# Mutating a minibinder against a bacterial GAF domain-containing protein

Target sequence: MLSPSSSTFIYSALKNSQTPIDWQQLLPAIISAFDCSTGTIHVLDKKTNLLMLQAHQGIPPFLLPKMSAIPIGKGMAGIAAERREPVEMCNLQTDESGVARPAAKETRVEGSIAVPLLLEGELYGVLGIAKPVPYDFTEEETKDLMQIGEEMSRRIRATYA

Starting binder: RISVRLPPDVLEVMEEVGLEETGSASEAVRDMVEFLMFLGLDPGDPDFELTREDFRRLARFLQ

A model of the two together, with the target as the first chain:
Amino acid sequence: MLSPSSSTFIYSALKNSQTPIDWQQLLPAIISAFDCSTGTIHVLDKKTNLLMLQAHQGIPPFLLPKMSAIPIGKGMAGIAAERREPVEMCNLQTDESGVARPAAKETRVEGSIAVPLLLEGELYGVLGIAKPVPYDFTEEETKDLMQIGEEMSRRIRATYA
Amino acid sequence: RISVRLPPDVLEVMEEVGLEETGSASEAVRDMVEFLMFLGLDPGDPDFELTREDFRRLARFLQ
Repeated sequence: MLSPSSSTFIYSALKNSQTPIDWQQLLPAIISAFDCSTGTIHVLDKKTNLLMLQAHQGIPPFLLPKMSAIPIGKGMAGIAAERREPVEMCNLQTDESGVARPAAKETRVEGSIAVPLLLEGELYGVLGIAKPVPYDFTEEETKDLMQIGEEMSRRIRATYA
Repeated sequence: RISVRLPPDVLEVMEEVGLEETGSASEAVRDMVEFLMFLGLDPGDPDFELTREDFRRLARFLQ
């Protein structure tokens, strides 16, 4: 479970419908709350069906153009969106294609997770966070991330009105 | 099995960034692949490319 102070700040920002959400300000708070150093927020563009980058931390600037629009099904973010469930690097090995991808379990260099932003079964985007050490996110951490993602989805859906 | 699109002279680039030992170079490549996959990129995708310079920049960034 998130610490009380981290939980309060994140949820207060998400629940404050009086101001537009600032994804670039929110992302560092989420990264810090989960003891991570890197993160991304992609929002689904329903017209193109692409995940569009809205916020990032810890990414070399030259990569930003390459990751600004992510197809569903590609990379951790695209796979989390496609499966509509959390994905860690080791989970990529079990994709439905039957082709073995390296599960970096024994050779992993970092810990990372991508969670879909879901609300009422609909996809609104993907939240990714990572740290530079091998790490398996716990069920509680994953549940907390999915709950944050639900609140993020409420804010994204409200912009469609 | 690992299907990735890397610059032609991977070992030469590794030497340029100070990773002359085979074990260090292998770990660096693995780190880059994991990082790219996390970012929503797929290094095995035919449409994905890194220039030699971008590959060097990434290698240094992850050190």

All structures here were computed, and every binding outcome is a prediction drawn from them, not a measurement.

## 1. F38→D and F48→M

The predicted effect of F38→D with F48→M, judged against the parent sequence (the best design so far), was a reduction in binding. In the parent, F38 of binder helix 2 lay against target T38, M76, S112, G128, I129 and A130, while loop residue F48 only grazed target K66. The mutant could not be placed reliably. Putting a charge into the largely nonpolar F38 site seemed the likelier cause, though neither mutation was tested alone.

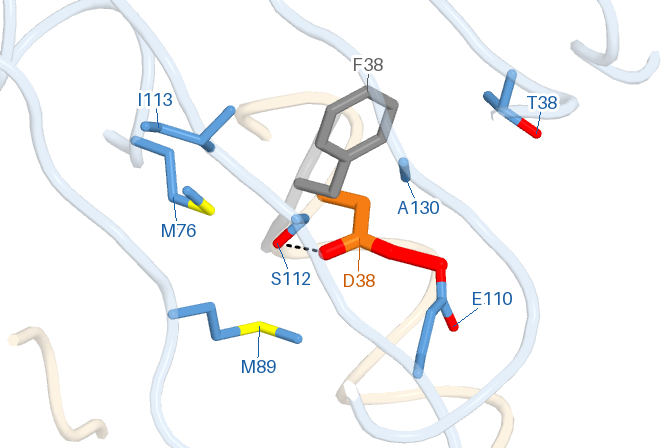
F38→D with target T38, M76, S112 and A130, showing the old side chain in gray, the new in orange and target residues in blue. Here and below, any dashes link polar atoms that lie close in one sampled model; the text goes by what most predictions agree on, which may be fewer bonds.

## 2. V33→T

The modelled grip of the V33→T mutant on the target tightened, and it became the parent sequence. V33, in helix 2, had made no consistent contact, whereas the similarly sized threonine rested on target L92. The binder also repositioned, bringing its I2 onto target M76 and I79 and ending the like-charge approach of its D31 to target E110. The gain may have owed as much to this movement as to the threonine itself.

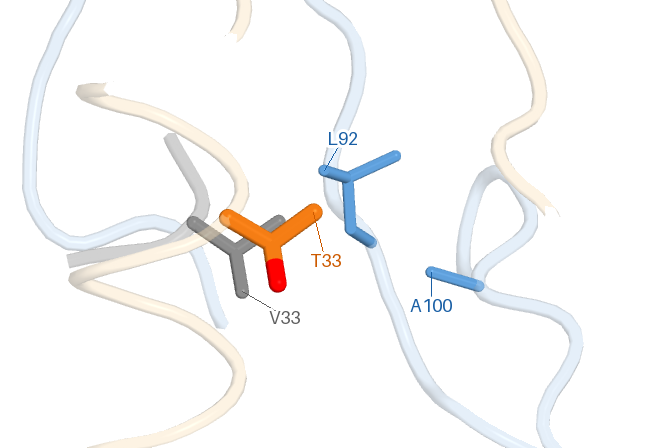
V33→T with target L92 and A100.

## 3. L41→E

In silico, L41→E lowered affinity sharply. The leucine, in the loop after helix 2, had lain against target K66 and M67. Glutamate instead formed a salt bridge with target K74, while binder D45 lost its own bridge to that lysine. The mutant apparently gave up nonpolar packing merely to exchange one ion pair for another.

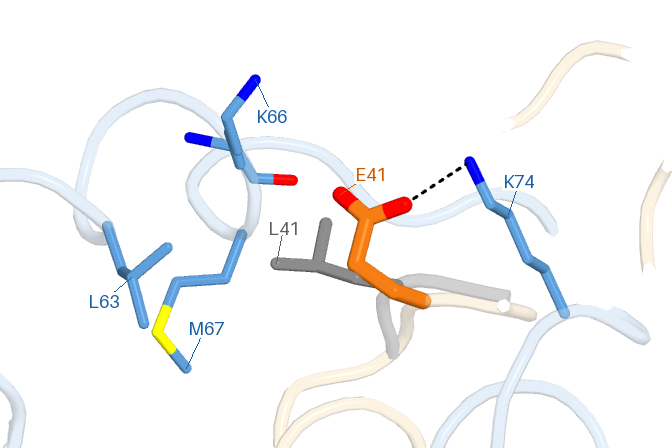
L41→E with target K66, M67 and K74.

## 4. R1→Q, L39→R, R57→I and F61→E

Together, R1→Q, L39→R, R57→I and F61→E caused a large reduction in predicted binding, leaving no dependable pose. Binder R1 had touched target C90, L39 had met target I59, L63 and M67, and helix 3 residues R57 and F61 had covered target F62 and P60, respectively. The new charges at 39 and 61 probably suited this hydrophobic surface poorly, but their effects could not be separated from the rest.

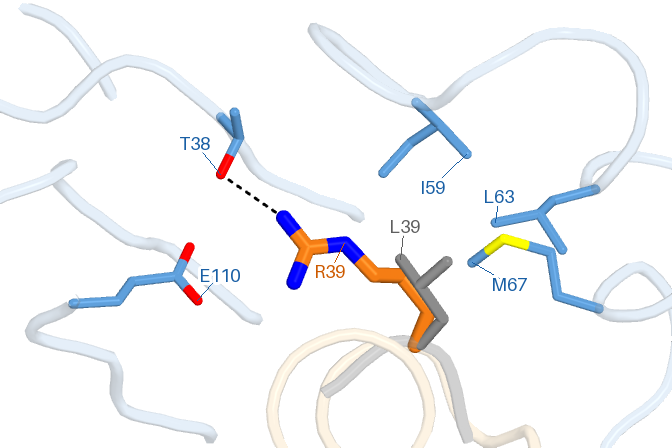
L39→R with target I59, L63 and M67.

## 5. L11→E and L58→P

With L11→E and L58→P, the computed grip loosened greatly, and no binding position was well supported. Neither leucine had made much contact: L11 in helix 1 skimmed target G98, and L58 in helix 3 skimmed target P60, F62 and L63. Lost contacts therefore explained little. Proline lacks the backbone NH that a helix needs and may have disrupted helix 3.

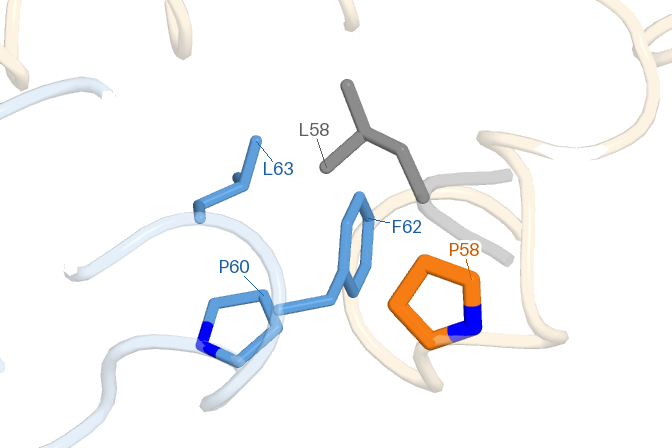
L58→P, with the mutant laid onto the earlier design's pose, beside target P60, F62 and L63.

## 6. R30→E and L39→A

R30→E with L39→A was predicted to raise affinity, and both mutations were carried forward. In helix 2, R30 had only brushed target T107, R108 and V109, whereas E30 lay against target L92. Alanine at 39 kept target M67 but gave up I59 and L63. In the altered pose, binder F35 took up target L63, and binder D31 formed a salt bridge with target R108, although it also neared the acidic E110. A smaller residue at 39 may have let the helix settle differently, but neither mutation could be credited alone.

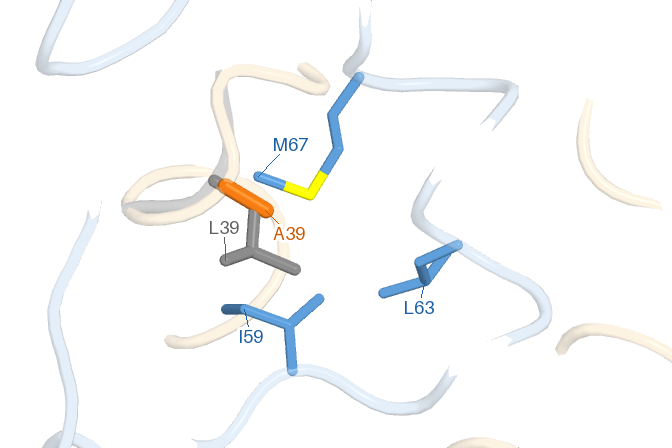
L39→A with target I59, L63 and M67.

## 7. E34→R and D54→E

The effect of E34→R with D54→E was a drop in modelled binding. Arginine in helix 2 removed a like-charge pairing with target E110 and reached target M89, which looked favorable. In helix 3, E54 preserved the aspartate's contact with target F62 and its salt bridge to K66. Elsewhere, binder R1 lost a hydrogen bond to the target M89 backbone, and binder F38 left target V109. The contacts at the mutated sites did not explain the decline.

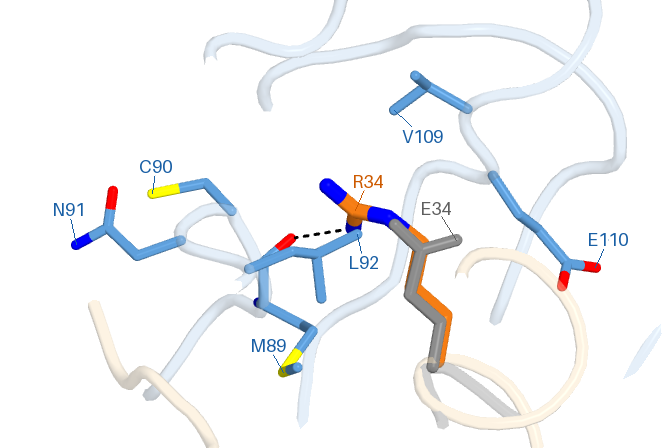
E34→R with target M89, V109 and E110.

## 8. D31→S and L62→W

The predicted hold of the D31→S, L62→W mutant weakened severely. Binder D31 had formed salt bridges with target R101 and R108, while serine only touched target V109. Near the binder's C-terminus, L62 had contacted target T107 and R108, with a backbone hydrogen bond to the latter, but the bulkier tryptophan only grazed target E110. Both mutations removed links to the same target loop, a plausible source of the loss.

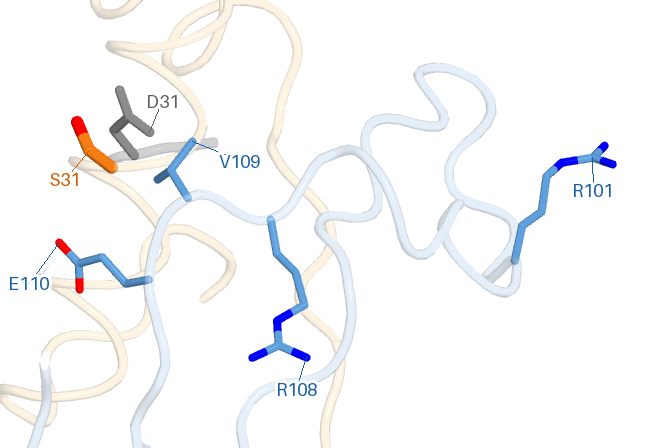
D31→S with target R101, R108, V109 and E110.

## 9. E27→W and E34→S

In silico, E27→W with E34→S reduced affinity. Tryptophan in helix 2 traded the glutamate's salt bridge with target R101 for contact with target V109. S34 removed the like charge beside target E110 but hardly engaged it. Binder D31 also lost its bridge to target R108, so the forfeited ion pairs may have outweighed any relief of repulsion.

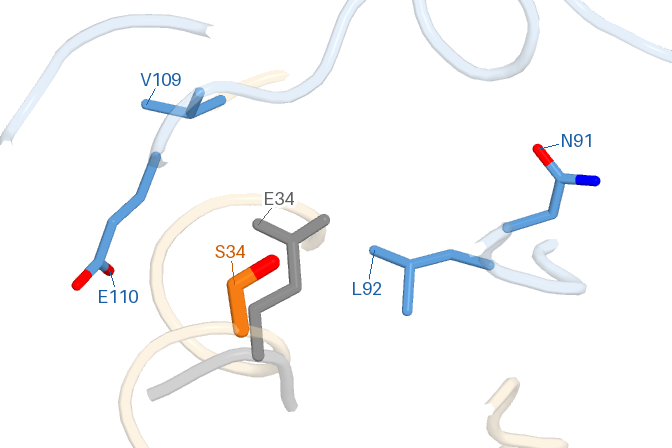
E34→S with target L92, V109 and E110.

## 10. S3→L, T33→N, F35→Y and F38→Y

The combined effect of S3→L, T33→N, F35→Y and F38→Y was a steep fall in predicted binding, with no trustworthy complex. Binder S3 and T33 had touched target C90 and L92, respectively. F35 had covered target I59, P60, L63 and V109, and F38 had filled the site around target M76 and A130. The tyrosine hydroxyls may have lacked room or hydrogen-bond partners there, though the other mutations could also have contributed.

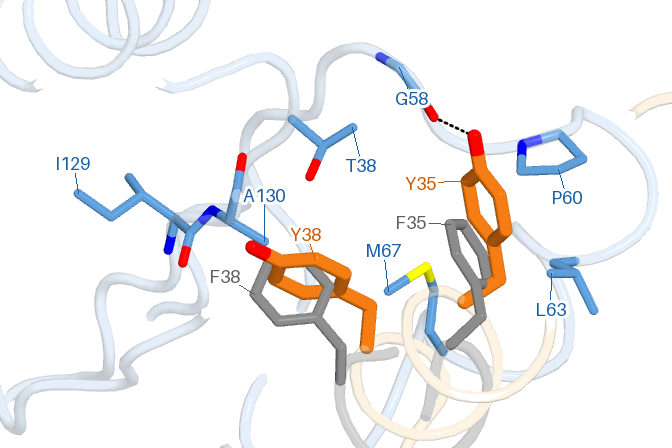
F38→Y and F35→Y with target T38, P60, L63, I129 and A130.

## 11. R1→H, L11→R, E34→R and L50→F

The computed grip tightened with R1→H, L11→R, E34→R and L50→F, and this mutant became the parent sequence. R11 gave helix 1 a salt bridge with target E96 where leucine had no lasting contact. R34 again met target M89 and removed the like charge near E110. Loop residue F50 extended leucine's contact with target K66 to F62 and L63, a surface suited to an aromatic ring.

H1 gave up arginine's contacts with target E88, M89 and C90 and its salt bridge to D136. As the pose changed, binder I2 moved its backbone hydrogen bonding from target E88 to N91. No mutation was isolated, and E34→R had also appeared in the less favorable mutant 7, so its own value remained uncertain.

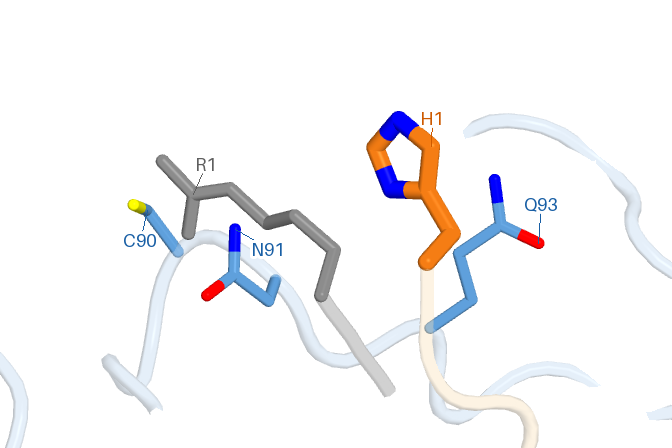
R1→H, with the old binder laid onto the new pose, beside target C90, N91 and Q93.

## 12. V4→L and M37→N

V4→L with M37→N was expected to lower affinity substantially. In the N-terminal loop, V4 had lain on target L92 and paired its backbone with Q93, but leucine made only slight contact with target M89. In helix 2, N37 retained methionine's backbone hydrogen bond to target M76 but lost L92. Binder I2 also left target N91 and L92, suggesting that the nonpolar cluster around L92 had come apart.

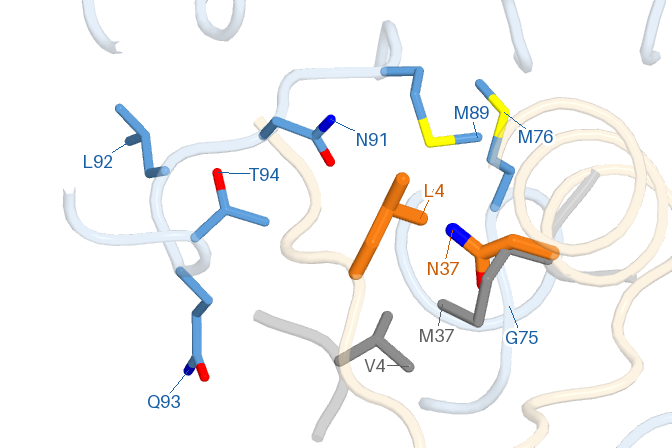
M37→N and V4→L with target M76, M89, L92 and Q93.

## 13. G40→K, F50→L, D54→E and L58→R

The modelled effect of G40→K, F50→L, D54→E and L58→R was a major reduction in binding, and no reliable pose emerged. The mutations removed the F50 ring from target F62, L63 and K66 and lengthened the acid at 54 that paired with K66. They also added positive charges where G40 had skirted target K74 and L58 had skirted target F62. Losing glycine may have strained the loop after helix 2, but the cause was unresolved.

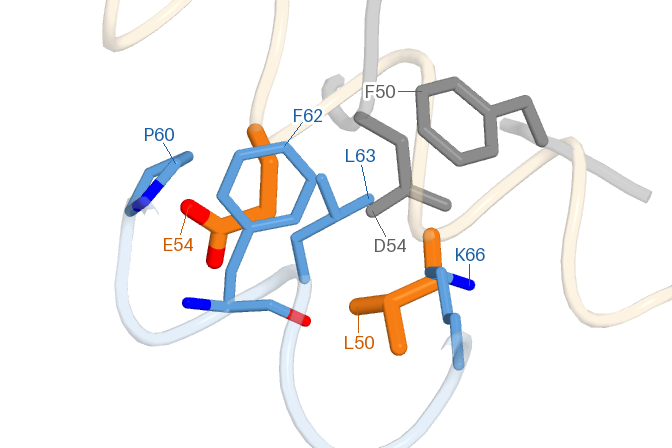
F50→L and D54→E, with the mutant laid onto the earlier design's pose, beside target F62, L63 and K66.

## 14. L62→K

The predicted grip of the L62→K mutant loosened markedly. In this parent, L62 only grazed target R108, and lysine made no persistent contact. The binder moved, and its I2 lost target V87 and N91. Repulsion from R108 or poorer packing of helix 3 was conceivable, but so slight a contact did not explain so large a loss.

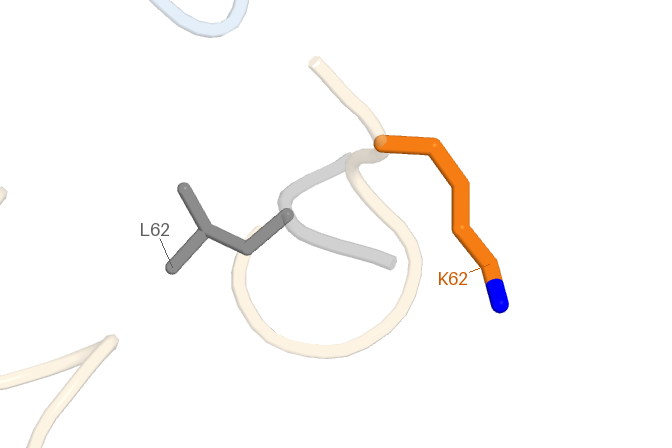
L62→K, with the old binder laid onto the new pose and no target residue close enough to be drawn.

## 15. L41→Q

In silico, L41→Q cut affinity heavily. Glutamine stayed against target K66 and hydrogen-bonded to its backbone, but lost leucine's contact with target L63. As with glutamate in mutant 3, a new polar interaction apparently could not replace hydrophobic packing at this loop position.

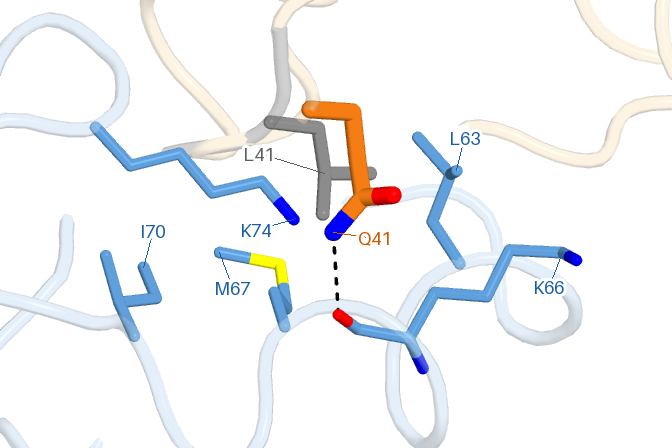
L41→Q with target L63, K66 and M67.

## 16. D54→L

The effect of D54→L was a large reduction in computed binding, with no credible placement on the target. The helix 3 aspartate had touched target F62 and formed a salt bridge with target K66. Leucine could supply packing but no charge, which suggested that the ion pair mattered. Charge alone might not suffice, since both mutants carrying E54 had also fared worse, albeit with other mutations.

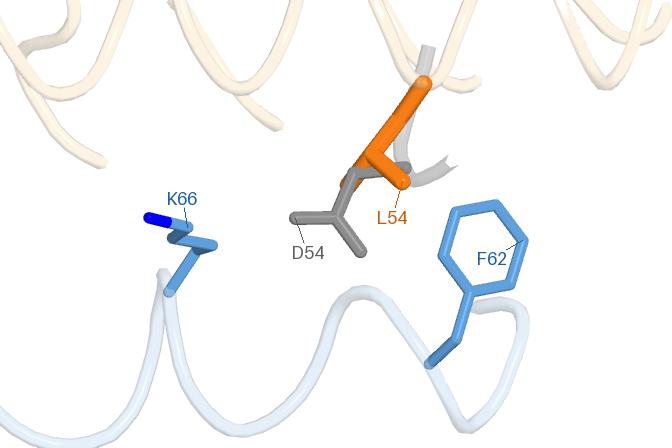
D54→L with target F62 and K66.

## 17. I2→L

The modelled grip of the I2→L mutant neither tightened nor loosened appreciably, so the parent sequence was retained. Leucine kept the contacts with target I79, V87 and L92 and the backbone hydrogen bonds to N91 and Q93, while exchanging packing on N91 for M76. This N-terminal position seemed to accept either aliphatic shape.

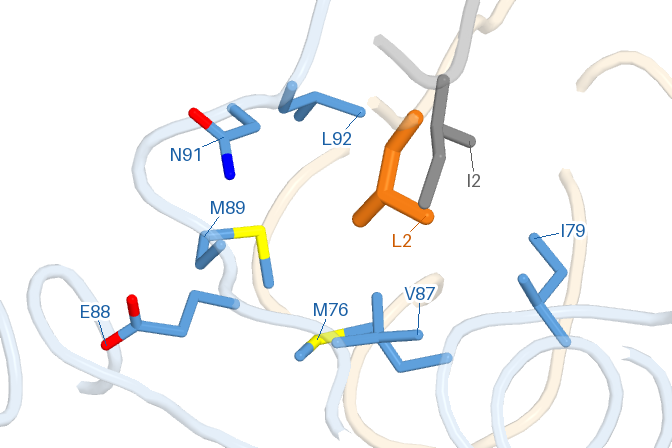
I2→L with target M76, I79, V87, N91 and L92.

## 18. T33→Q

T33→Q was predicted to lower affinity greatly. In this parent, T33 made only marginal contact with target T94, and glutamine found no stable partner. Binder I2, however, lost target L92 and its hydrogen bond to N91. The longer side chain may have disturbed the seating of the N-terminal segment, an indirect effect that the contacts did not establish.

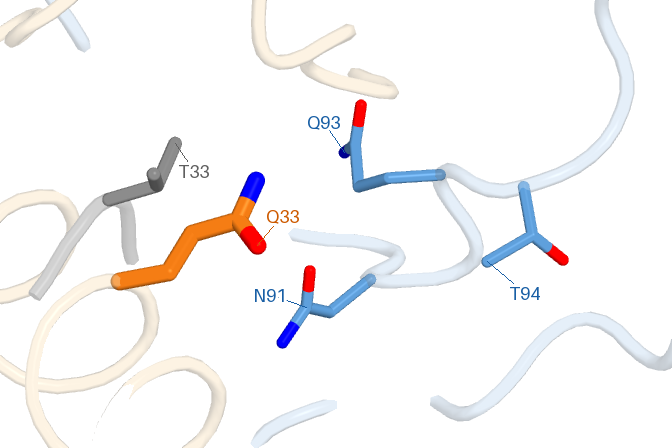
T33→Q with target N91, Q93 and T94.

## The final design and what the target favored

Mutant 11 was the best design overall, carrying R1→H, L11→R, R30→E, V33→T, E34→R, L39→A and L50→F. Its interface was modelled with confidence, and its predicted binding was far better than that of the starting binder.

Final binder: HISVRLPPDVREVMEEVGLEETGSASEAVEDMTRFLMFAGLDPGDPDFEFTREDFRRLARFLQ

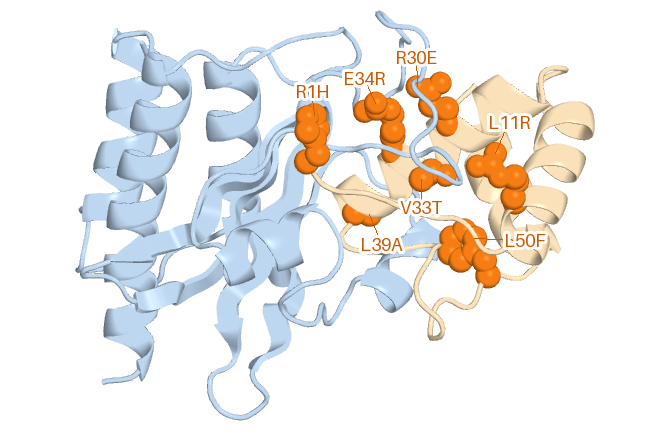
The whole final complex, with the target pale blue, the binder pale orange and side chains that differ from the start as orange spheres.

The predictions favored a hydrophobic center on binder helix 2, with F38 against target T38, M76 and the strand residues S112 and G128 to A130, and F35 across target I59, P60, L63 and V109. On one flank, binder I2 (or leucine), V4 and M37 gathered around target L92, supported by backbone hydrogen bonds to M76, N91 and Q93. On the other, binder L41 and F50 covered target L63 and K66, while R57 and F61 lay on target F62 and P60. Compact residues suited binder positions 33 and 39, although A39 was never tested alone.

Around this packing, the favored charges complemented the target: binder D54 with target K66, D45 with K74, and R11 with E96. The predictions argued most directly against polar residues at binder position 41, leucine at 54, glutamine at 33 and lysine at 62. Less certainly, because the evidence came from combined mutations, they disfavored charges or hydroxyls in the aromatic center, changes to V4 and M37, and proline in helix 3.